# Designing a minibinder against a DUF4411 protein

How does a small protein hold on to a surface that mixes exposed hydrocarbon with charge? The site here, on a DUF4411 family protein from Thermocrinis ruber, placed leucines and an isoleucine beside arginines, aspartates and a histidine. A binder had to cover the greasy parts without leaving buried polar groups unpartnered.

Target sequence: MSEIRFIVDSSTLSNFARAGYLNLLKTLFYAGLLTTSDVIEEIERGSEKYPELRTVINEQNLWLKVVDELTEEEQSLIRNLRITHEEFEEGADASLLAVAKERNLVLITDDRYLKKVAEQEGVKVVGTVEILEEAINKGLIRSAEELKQIVIDMAHLARFRLKDSDLKRLGLSLDL

Starting binder, 63 residues: MPRYLTDEEADAIMEEMAAEVRRRGIKTWSEFYDLMEEFIDDPSIRVDPGKLLEALRLKLLDQ

Computed backbone of the complex, before any changes:
């Protein structure tokens, strides 16, 4: 009955880990969140510079599920995506998109190019703003002050800025 | 490992940031993030947004 419905890219995992909010993802996706071995490889390389990324590595056998085997259809799609999109030649985006498409999963990414190609392939995409909306709806973020802390920590510690339109959507005002 | 600013560090930064908010007419989060990076570009420092924004508001009202 309960199914894993989401697959996440490396930058989203990195942003939440570096900002200190990986536990927010763990709580939201306690039934499981999928990723690929290519994503784990990217996170592991990044952990040399950002040791906090090891918290992602430590979750691999818990709530963060890593794809065991790729199907022949997935492998074929990955090869095609890497040939047709220079941006996918290296890294994890081709495998993420292929798994999301073939398994009918929602892809979590804030990358504009990956989002564009995923939507062209019929894959539904959500980003960080939708994750934070869901955390608010579930009572995991309980006040505007808590939300401001998360947004500021992401901008400052993870170098990831939500757009002004996303912050407005979340109900945040600067109030200066 | 991040730490908060001391009261002395914060007060010095807030006075200068408030002057720049007024001078530039900062109104958007994007502009504010740019300003914050100019004054607090150290990932070992965690920012308390409640204290930061309230202190800025108070300094802006004083002038």
């Amino acid at each position: 009955m309960s199914e894993i419905r989401f697959i996440v890219d490396s930058s989203t995992l990195s942003n939440f880990a570096r900002a200190g909010y990986l536990n927010l993802l763990k709580t939201l996706f306690y039934a499981g969140l999928l990723t690929t071995s290519d994503v784990i490889e990217e996170i592991e390389r990044g952990s040399e510079k950002y040791p906090e990324l090891r918290t992602v590595i430590n979750e691999q056998n818990l709530w963060l599920k890593v794809v065991d085997e790729l199907t022949e259809e997935e492998q074929s799609l990955i090869r095609n995506l890497r040939i047709t999109h220079e941006e996918f030649e290296e890294g994890a985006d081709a495998s993420l998109l292929a798994v999301a498409k073939e398994r009918n999963l929602v892809l979590i990414t804030d990358d504009r190019y990956l989002k564009k190609v995923a939507e062209q392939e019929g894959v539904k995409v959500v980003g960080t703003v939708e994750i934070l909306e869901e955390a608010i709806n579930k009572g995991l973020i309980r006040s505007a002050e808590e939300l401001k802390q998360i947004v500021i920590d992401m901008a400052h510690l993870a170098r990831f800025r939500l757009k002004d339109s996303d912050l407005k959507r979340l109900g945040l005002s600067l109030d200066l | 490992m991040p730490r908060y600013l001391t009261d002395e560090e914060a007060d010095a930064i807030m006075e200068e940031m408030a002057a720049e908010v007024r001078r530039r007419g900062i109104k958007t989060w994007s502009e504010f993030y740019d300003l914050m990076e100019e004054f607090i570009d150290d990932p070992s420092i965690r920012v308390d947004p409640g204290k930061l924004l309230e202190a800025l508001r108070l300094k802006l009202l004083d002038q």

Every structure and binding effect described here came from computation, and none was measured.

In the starting model, the binder's second helix laid W29, F32, Y33 and M36 on the target, while D34 and E37 paired with target arginines. The following loop ran along target H156 and Q149, and the third helix reached target L176. A script chose the edits, all in the binder, and each mutant was built on and compared with the best design so far, the incumbent.

## 1. P49N/L53M/L56Y

In the third helix, P49 rested against target K148, Q149 and I152, while L53 and L56 touched target L176. Predicted binding was greatly reduced. The mutant could not be placed reliably on the target. Disturbing several nonpolar contacts together may have been too much, but no single edit could be blamed.

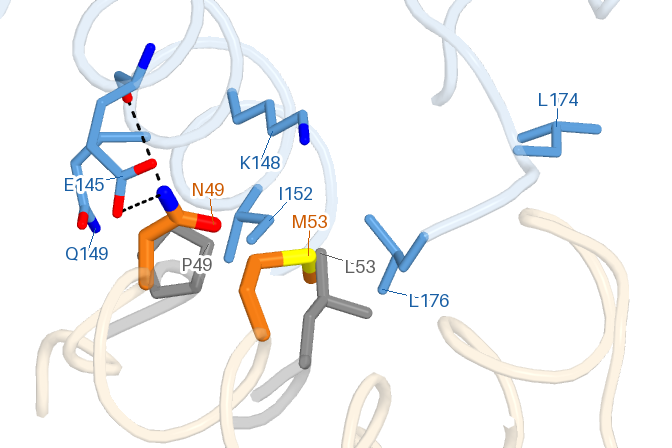
P49N and L53M near target K148, Q149, I152 and L176, with old side chains gray, new ones orange and target residues blue. Dashes in these pictures mark polar contacts in a single prediction; the description keeps to bonds found in a majority of the models.

## 2. D34A/L56Y

D34 formed a salt bridge with target R161, and L56 lay against target L176. This mutant ranked far lower, with no trustworthy bound structure. Alanine cannot pair with a charge, and tyrosine is bulkier and more polar than leucine, so either edit could have been responsible.

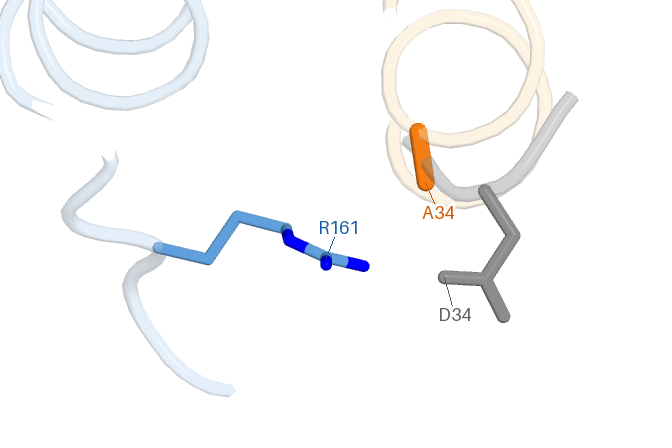
D34A beside target R161.

## 3. Y33G/D48N/L53M

Y33 leaned on target A155 and R161, loop residue D48 grazed target Q149, and L53 met target L176. Predicted binding fell sharply, and the binder's position was uncertain. Glycine removes the ring and destabilizes helices, making Y33G a plausible cause, though it was not tested alone.

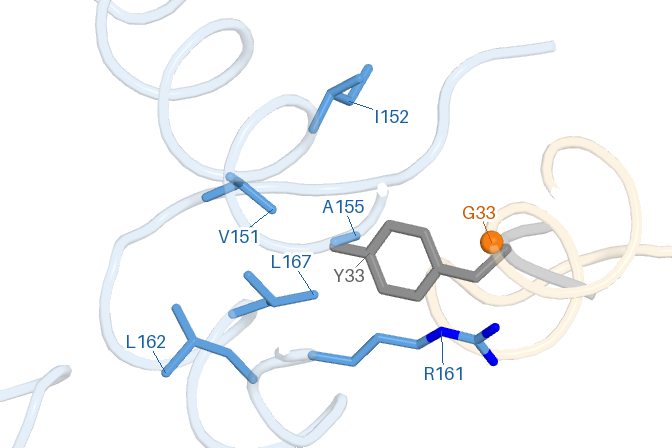
Y33G among target V151, I152, A155 and R161.

## 4. M14A/P49D

M14, in the first helix, had no lasting contact with the target, whereas P49 touched target K148, Q149 and I152. The pair ranked lower. D49 made a backbone hydrogen bond to Q149 but lost the proline's packing, and A14 stayed clear of the interface. A carboxylate probably suited that partly nonpolar spot poorly.

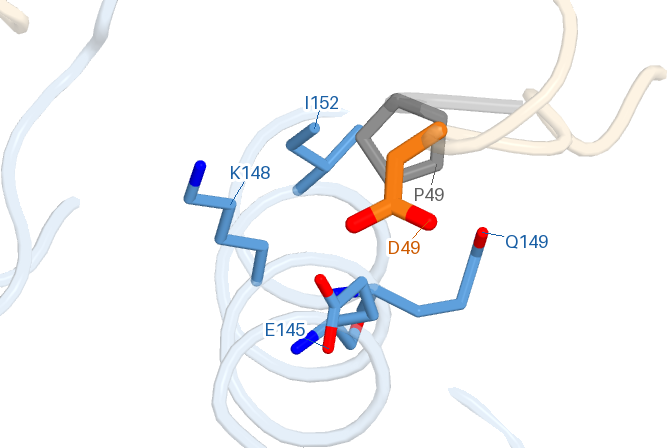
P49D near target K148, Q149 and I152.

## 5. P43M

Loop residue P43 only brushed target H156 and L157. With this single edit, predicted binding was greatly improved, and the mutant became the incumbent. M43 lay against target R159, while binder Y33 gained contact with target I152 and binder L53 with target L174. The longer side chain likely helped by reaching the arginine's hydrocarbon stem, and removing proline may also have let the loop settle.

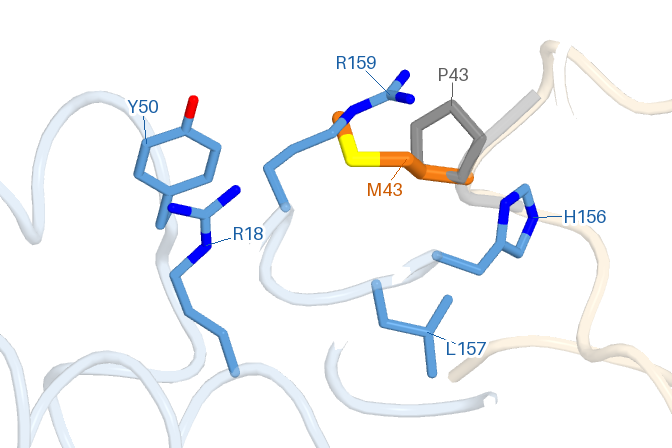
P43M near target H156, L157 and R159.

## 6. I40L

In the incumbent, loop residue I40 made only glancing contact with target H156. The mutant ranked far lower. L40 made a backbone hydrogen bond to H156, but binder Y33, V47 and L53 lost their packing on target I152, H156 and L174, respectively. The contacts did not explain why moving one methyl branch had such distant effects.

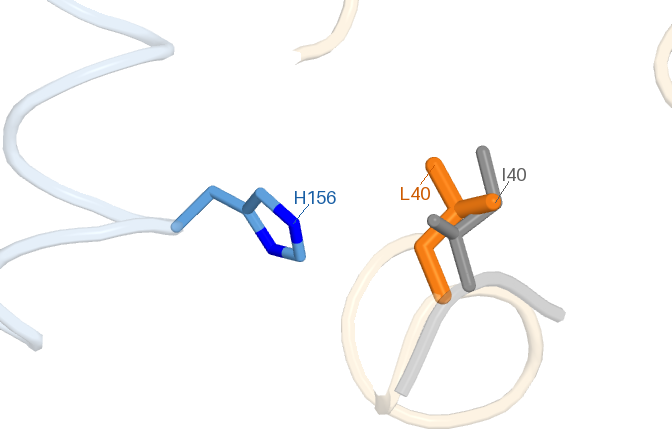
I40L beside target H156.

## 7. E16A/Y33F/P49A

E16 lay away from the interface. Y33 touched target V151, I152, A155 and R161, and P49 touched target K148, Q149 and I152. Predicted binding was improved, and all three edits were carried forward.

F33 traded I152 for target L167, while A49 kept its packing on Q149 and I152 and added a backbone hydrogen bond to Q149. Binder W29 gained a hydrogen bond to the backbone of target L172, although binder E37 lost its bridge to target R159. Shedding a hydroxyl in nonpolar surroundings and freeing the backbone NH that proline lacks could both have helped, but their shares were unknown.

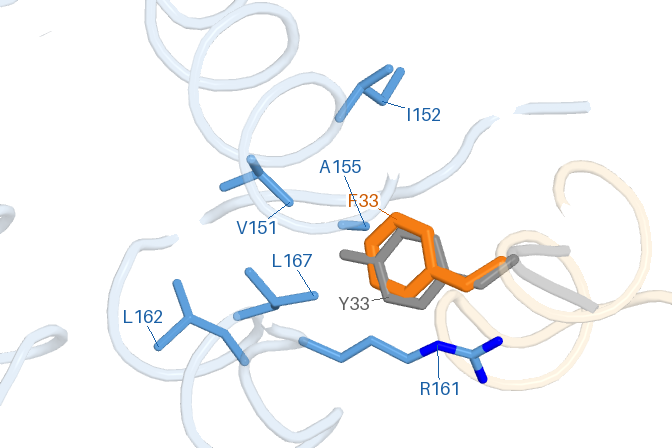
Y33F among target V151, I152, A155, R161 and L167.

## 8. F33Y/I40T

F33 sat against target V151, A155, R161 and L167, and I40 both packed on target H156 and hydrogen-bonded to it through the backbone. The result was a steep drop in predicted binding. Y33 no longer reached L167, T40 kept only the hydrogen bond, and binder W29 lost its bond to target L172. Both edits added a hydroxyl at a packing position, which may have been the cost.

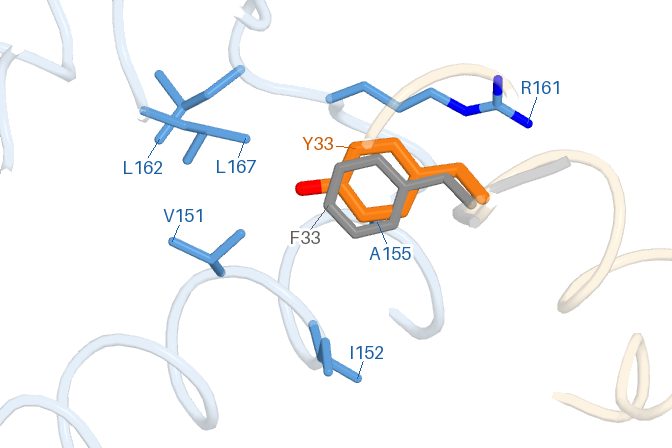
F33Y among target V151, A155, R161 and L167.

## 9. Y4E/M14A

Neither Y4, near the binder's N terminus, nor M14 in the first helix touched the target consistently. The mutant ranked higher and took over as incumbent. The new residues also stayed off the target, and the one added contact, binder R46 on target Q149, hardly explained the gain. The presence of M14A here suggested that P49D had been the liability in mutant 4.

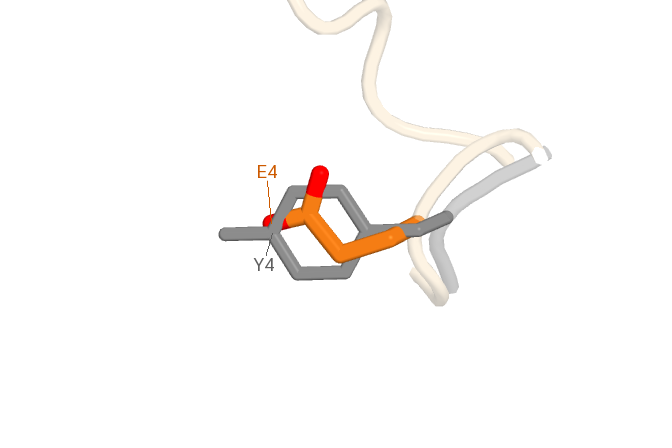
Y4E, with no target residue close enough to be drawn.

## 10. F33D/M43N

F33 packed among target V151, A155, R161 and L167, with a backbone hydrogen bond to R161, and M43 rested on target R159. Predicted binding was severely reduced, leaving no dependable model of the complex. Putting a charge into a largely nonpolar pocket was the likelier problem, although asparagine also shortened the reach of position 43.

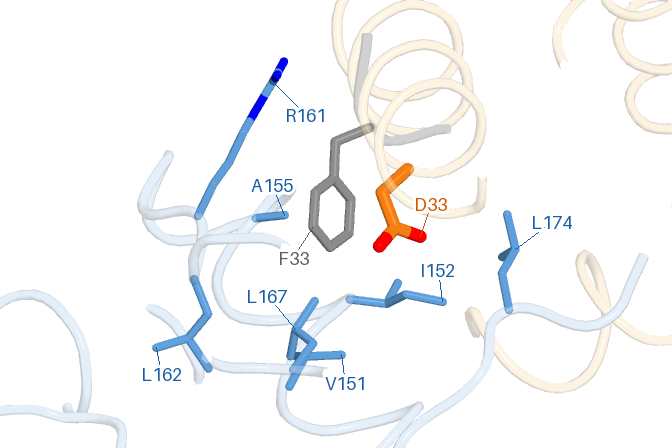
F33D, overlaid on the incumbent's pose, among target V151, A155, R161 and L167.

## 11. F33Y/M43P/V47F

F33 occupied the pocket by target V151 and L167, and M43 contacted target R159. Loop residue V47 touched target I152 and H156 and made a backbone hydrogen bond to target Q149. This combination ranked lower. F47 kept the valine's contacts, but P43 merely skimmed R159, Y33 lost L167, and binder W29 lost its bond to target L172. The two reversions could have accounted for the decline, leaving the effect of V47F unclear.

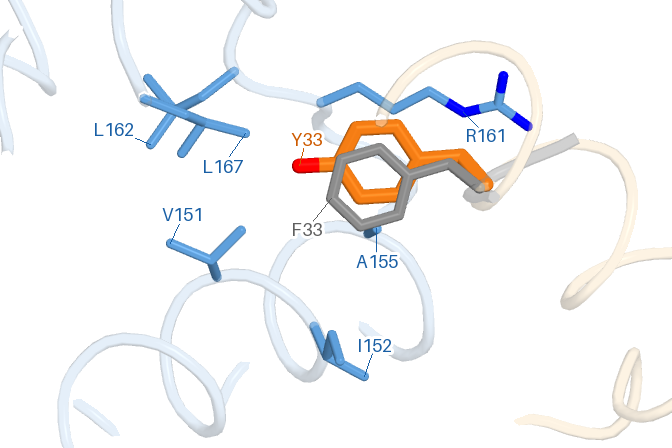
F33Y near target V151, A155, R161 and L167.

## 12. M43Q

M43 lay along target R159. Predicted binding was essentially unchanged, and the incumbent stayed. Q43 kept that packing and added hydrogen bonds to the backbone of target H156 and L157, while binder M36 lost contact with H156. Length seemed to matter more here than polarity, with the new bonds perhaps only repaying the cost of stripping water from the amide.

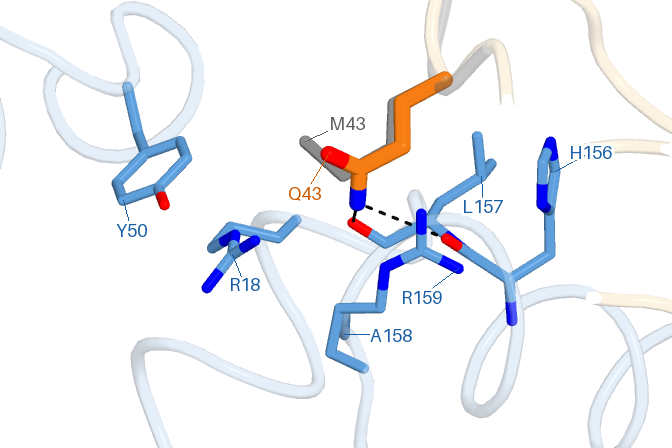
M43Q near target H156, L157 and R159.

## 13. F33L

The ring of F33 touched target V151, A155, R161 and L167. The mutant ranked about level with the incumbent, which was retained. L33 kept A155 and R161 but fell short of V151 and L167. Contacts shifted nearby, with binder F32 gaining target I152 and binder A49 losing it. A sizeable nonpolar side chain apparently sufficed, aromatic or not.

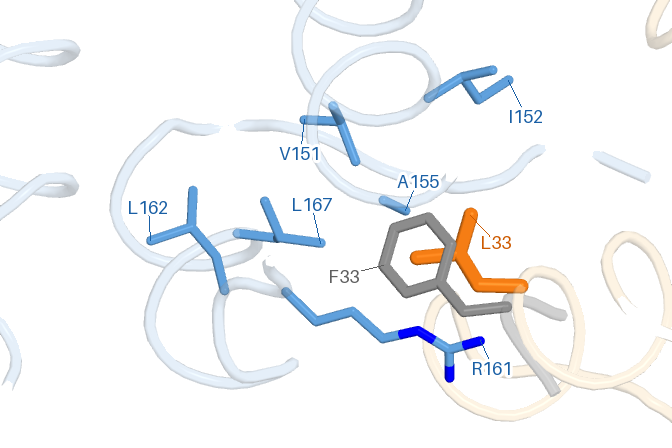
F33L among target V151, A155, R161 and L167.

## 14. W29F/M36W

W29 spread across target K148, I152, L167 and L172 to L174, hydrogen-bonding to target D164 and the backbone of L172. M36 touched target I152 and H156. Together, the edits greatly reduced predicted binding. F29 lost K148, I152 and the L172 bond, while W36 kept the methionine's partners and added a hydrogen bond to H156. The smaller ring at 29, lacking an NH donor, was a likely cause, though crowding at 36 could not be excluded.

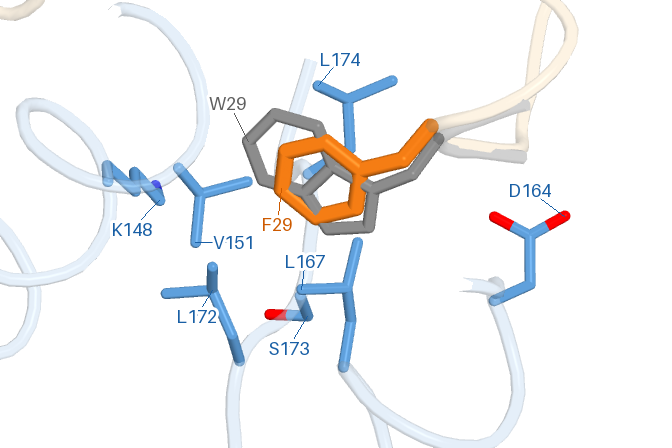
W29F near target K148, D164, L167, L172 and L174.

## 15. D48L

D48, just before the third helix, scarcely reached target Q149. The mutant ranked lower. L48 was equally peripheral, and binder A49 gained contact with target K148, so the interface offered no explanation. Aspartate often caps the start of a helix, and leucine may have removed that support while leaving hydrocarbon exposed.

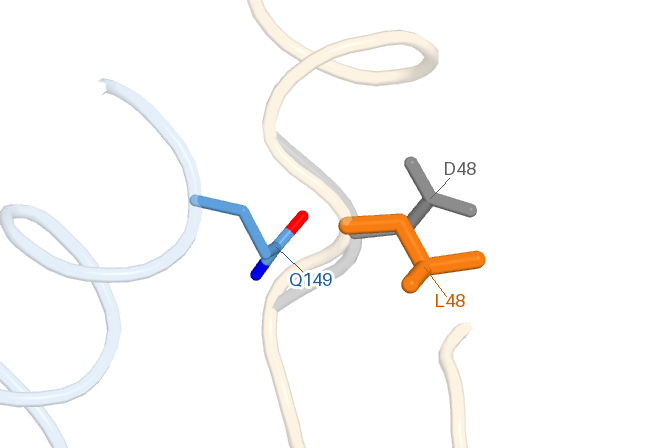
D48L beside target Q149.

## 16. W29F/F33Y/E37L

W29 covered the patch around target L167 and L172, F33 sat by target V151 and A155, and E37 formed a salt bridge with target R161. Predicted binding dropped a long way. F29 lost target L174 and its hydrogen bonds, and L37 exchanged the bridge for packing on target A155 and H156. Y33 kept its packing and bonded to the backbone of target L162. Those additions seemingly could not replace the tryptophan and the charge pair, though the effects were not separable.

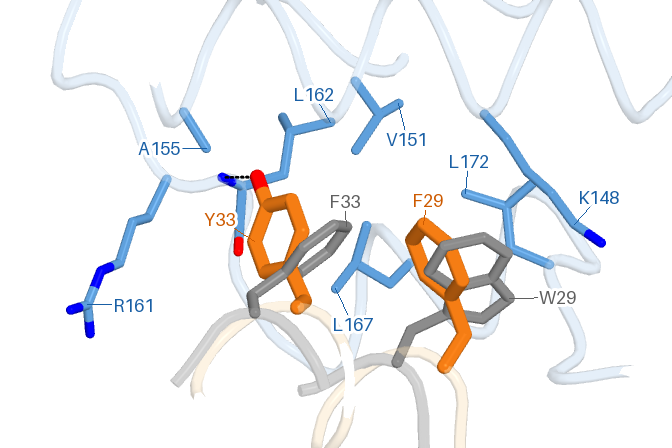
W29F and F33Y, with the old binder overlaid on the new pose, near target V151, R161, L162, L167 and L172.

## 17. I40Y/D48E

I40 packed against target H156, and D48 was at the fringe of target Q149. There was no appreciable change in predicted binding, so neither edit was kept. Y40 traded its packing for a backbone hydrogen bond to H156, binder M43 gained contact with H156, and E48 remained marginal. Keeping the acid at 48 may have been enough, but the tolerance of tyrosine at 40, where leucine had cost so much, fitted no simple size rule.

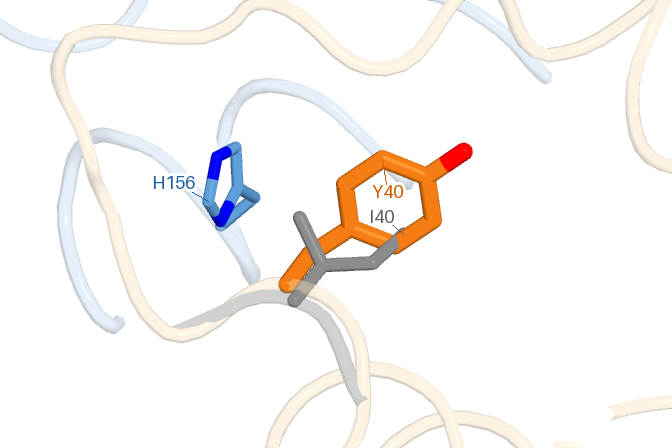
I40Y beside target H156.

## 18. F32Q/F33H/D42H

F32 touched target L174, F33 filled the pocket beside target V151 and L167, and loop residue D42 made a backbone hydrogen bond to target H156. The mutant ranked far lower, and no credible complex emerged. Making two adjacent phenylalanines polar probably weakened the hydrophobic center of the interface, with an unknown contribution from D42H.

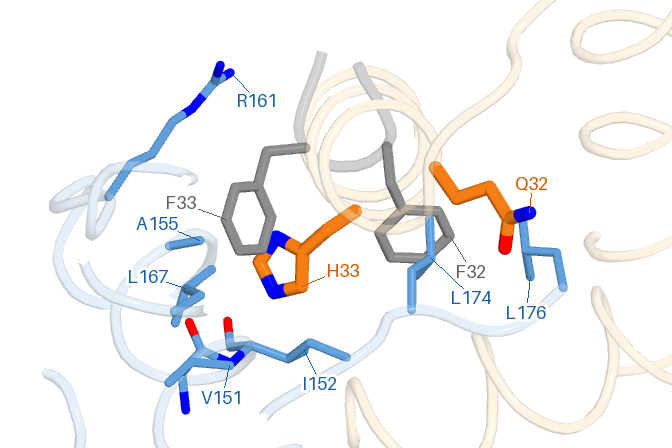
F33H and F32Q, overlaid on the incumbent's pose, near target V151, I152, L167 and L174.

## What this target wants

The best design was mutant 9, which carried Y4E/M14A/E16A/Y33F/P43M/P49A. Its interface was modelled with confidence, and its predicted binding was greatly improved over the start.

Final binder: MPRELTDEEADAIAEAMAAEVRRRGIKTWSEFFDLMEEFIDDMSIRVDAGKLLEALRLKLLDQ

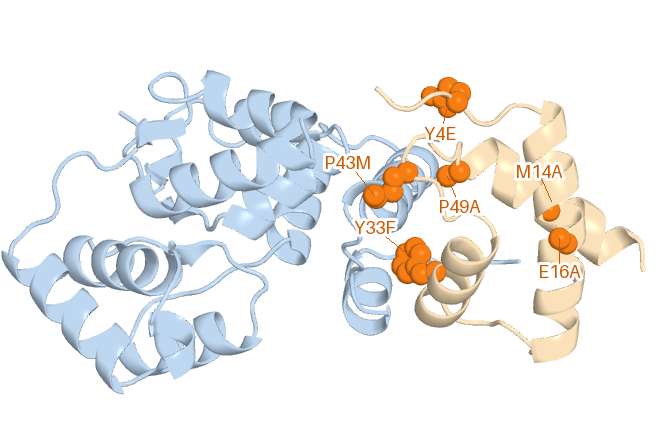
The final complex, target pale blue and binder pale orange, with side chains that differ from the start as orange spheres.

The predictions favored a hydrophobic face on the binder's second helix: tryptophan at 29 against target L167 and L172 to L174, phenylalanine at 32 on target L174, and phenylalanine or leucine at 33 against target A155 and R161. Beside it, acidic D34 and E37 paired with target R161, and D41 with target R159. The case for W29, F32 and these acids rested on modelled contacts and, where they were edited, on combined edits.

In the loop, the clearest predicted gain came from a long side chain at 43 reaching target R159, with methionine and glutamine serving equally. Binder D42, I45, V47 and A49 supplied backbone hydrogen bonds to target H156 and Q149, and binder R46 paired with target D153. The models also supported isoleucine at 40, an acid at 48 and alanine at 49, with V21 and L56 covering target L176.

The predictions argued against proline at 43 and leucine at 40 or 48. Less directly, they disfavored glycine or polar residues at 33, a smaller ring at 29, aspartate at 49, tyrosine at 56, and removing the acids that faced target R161.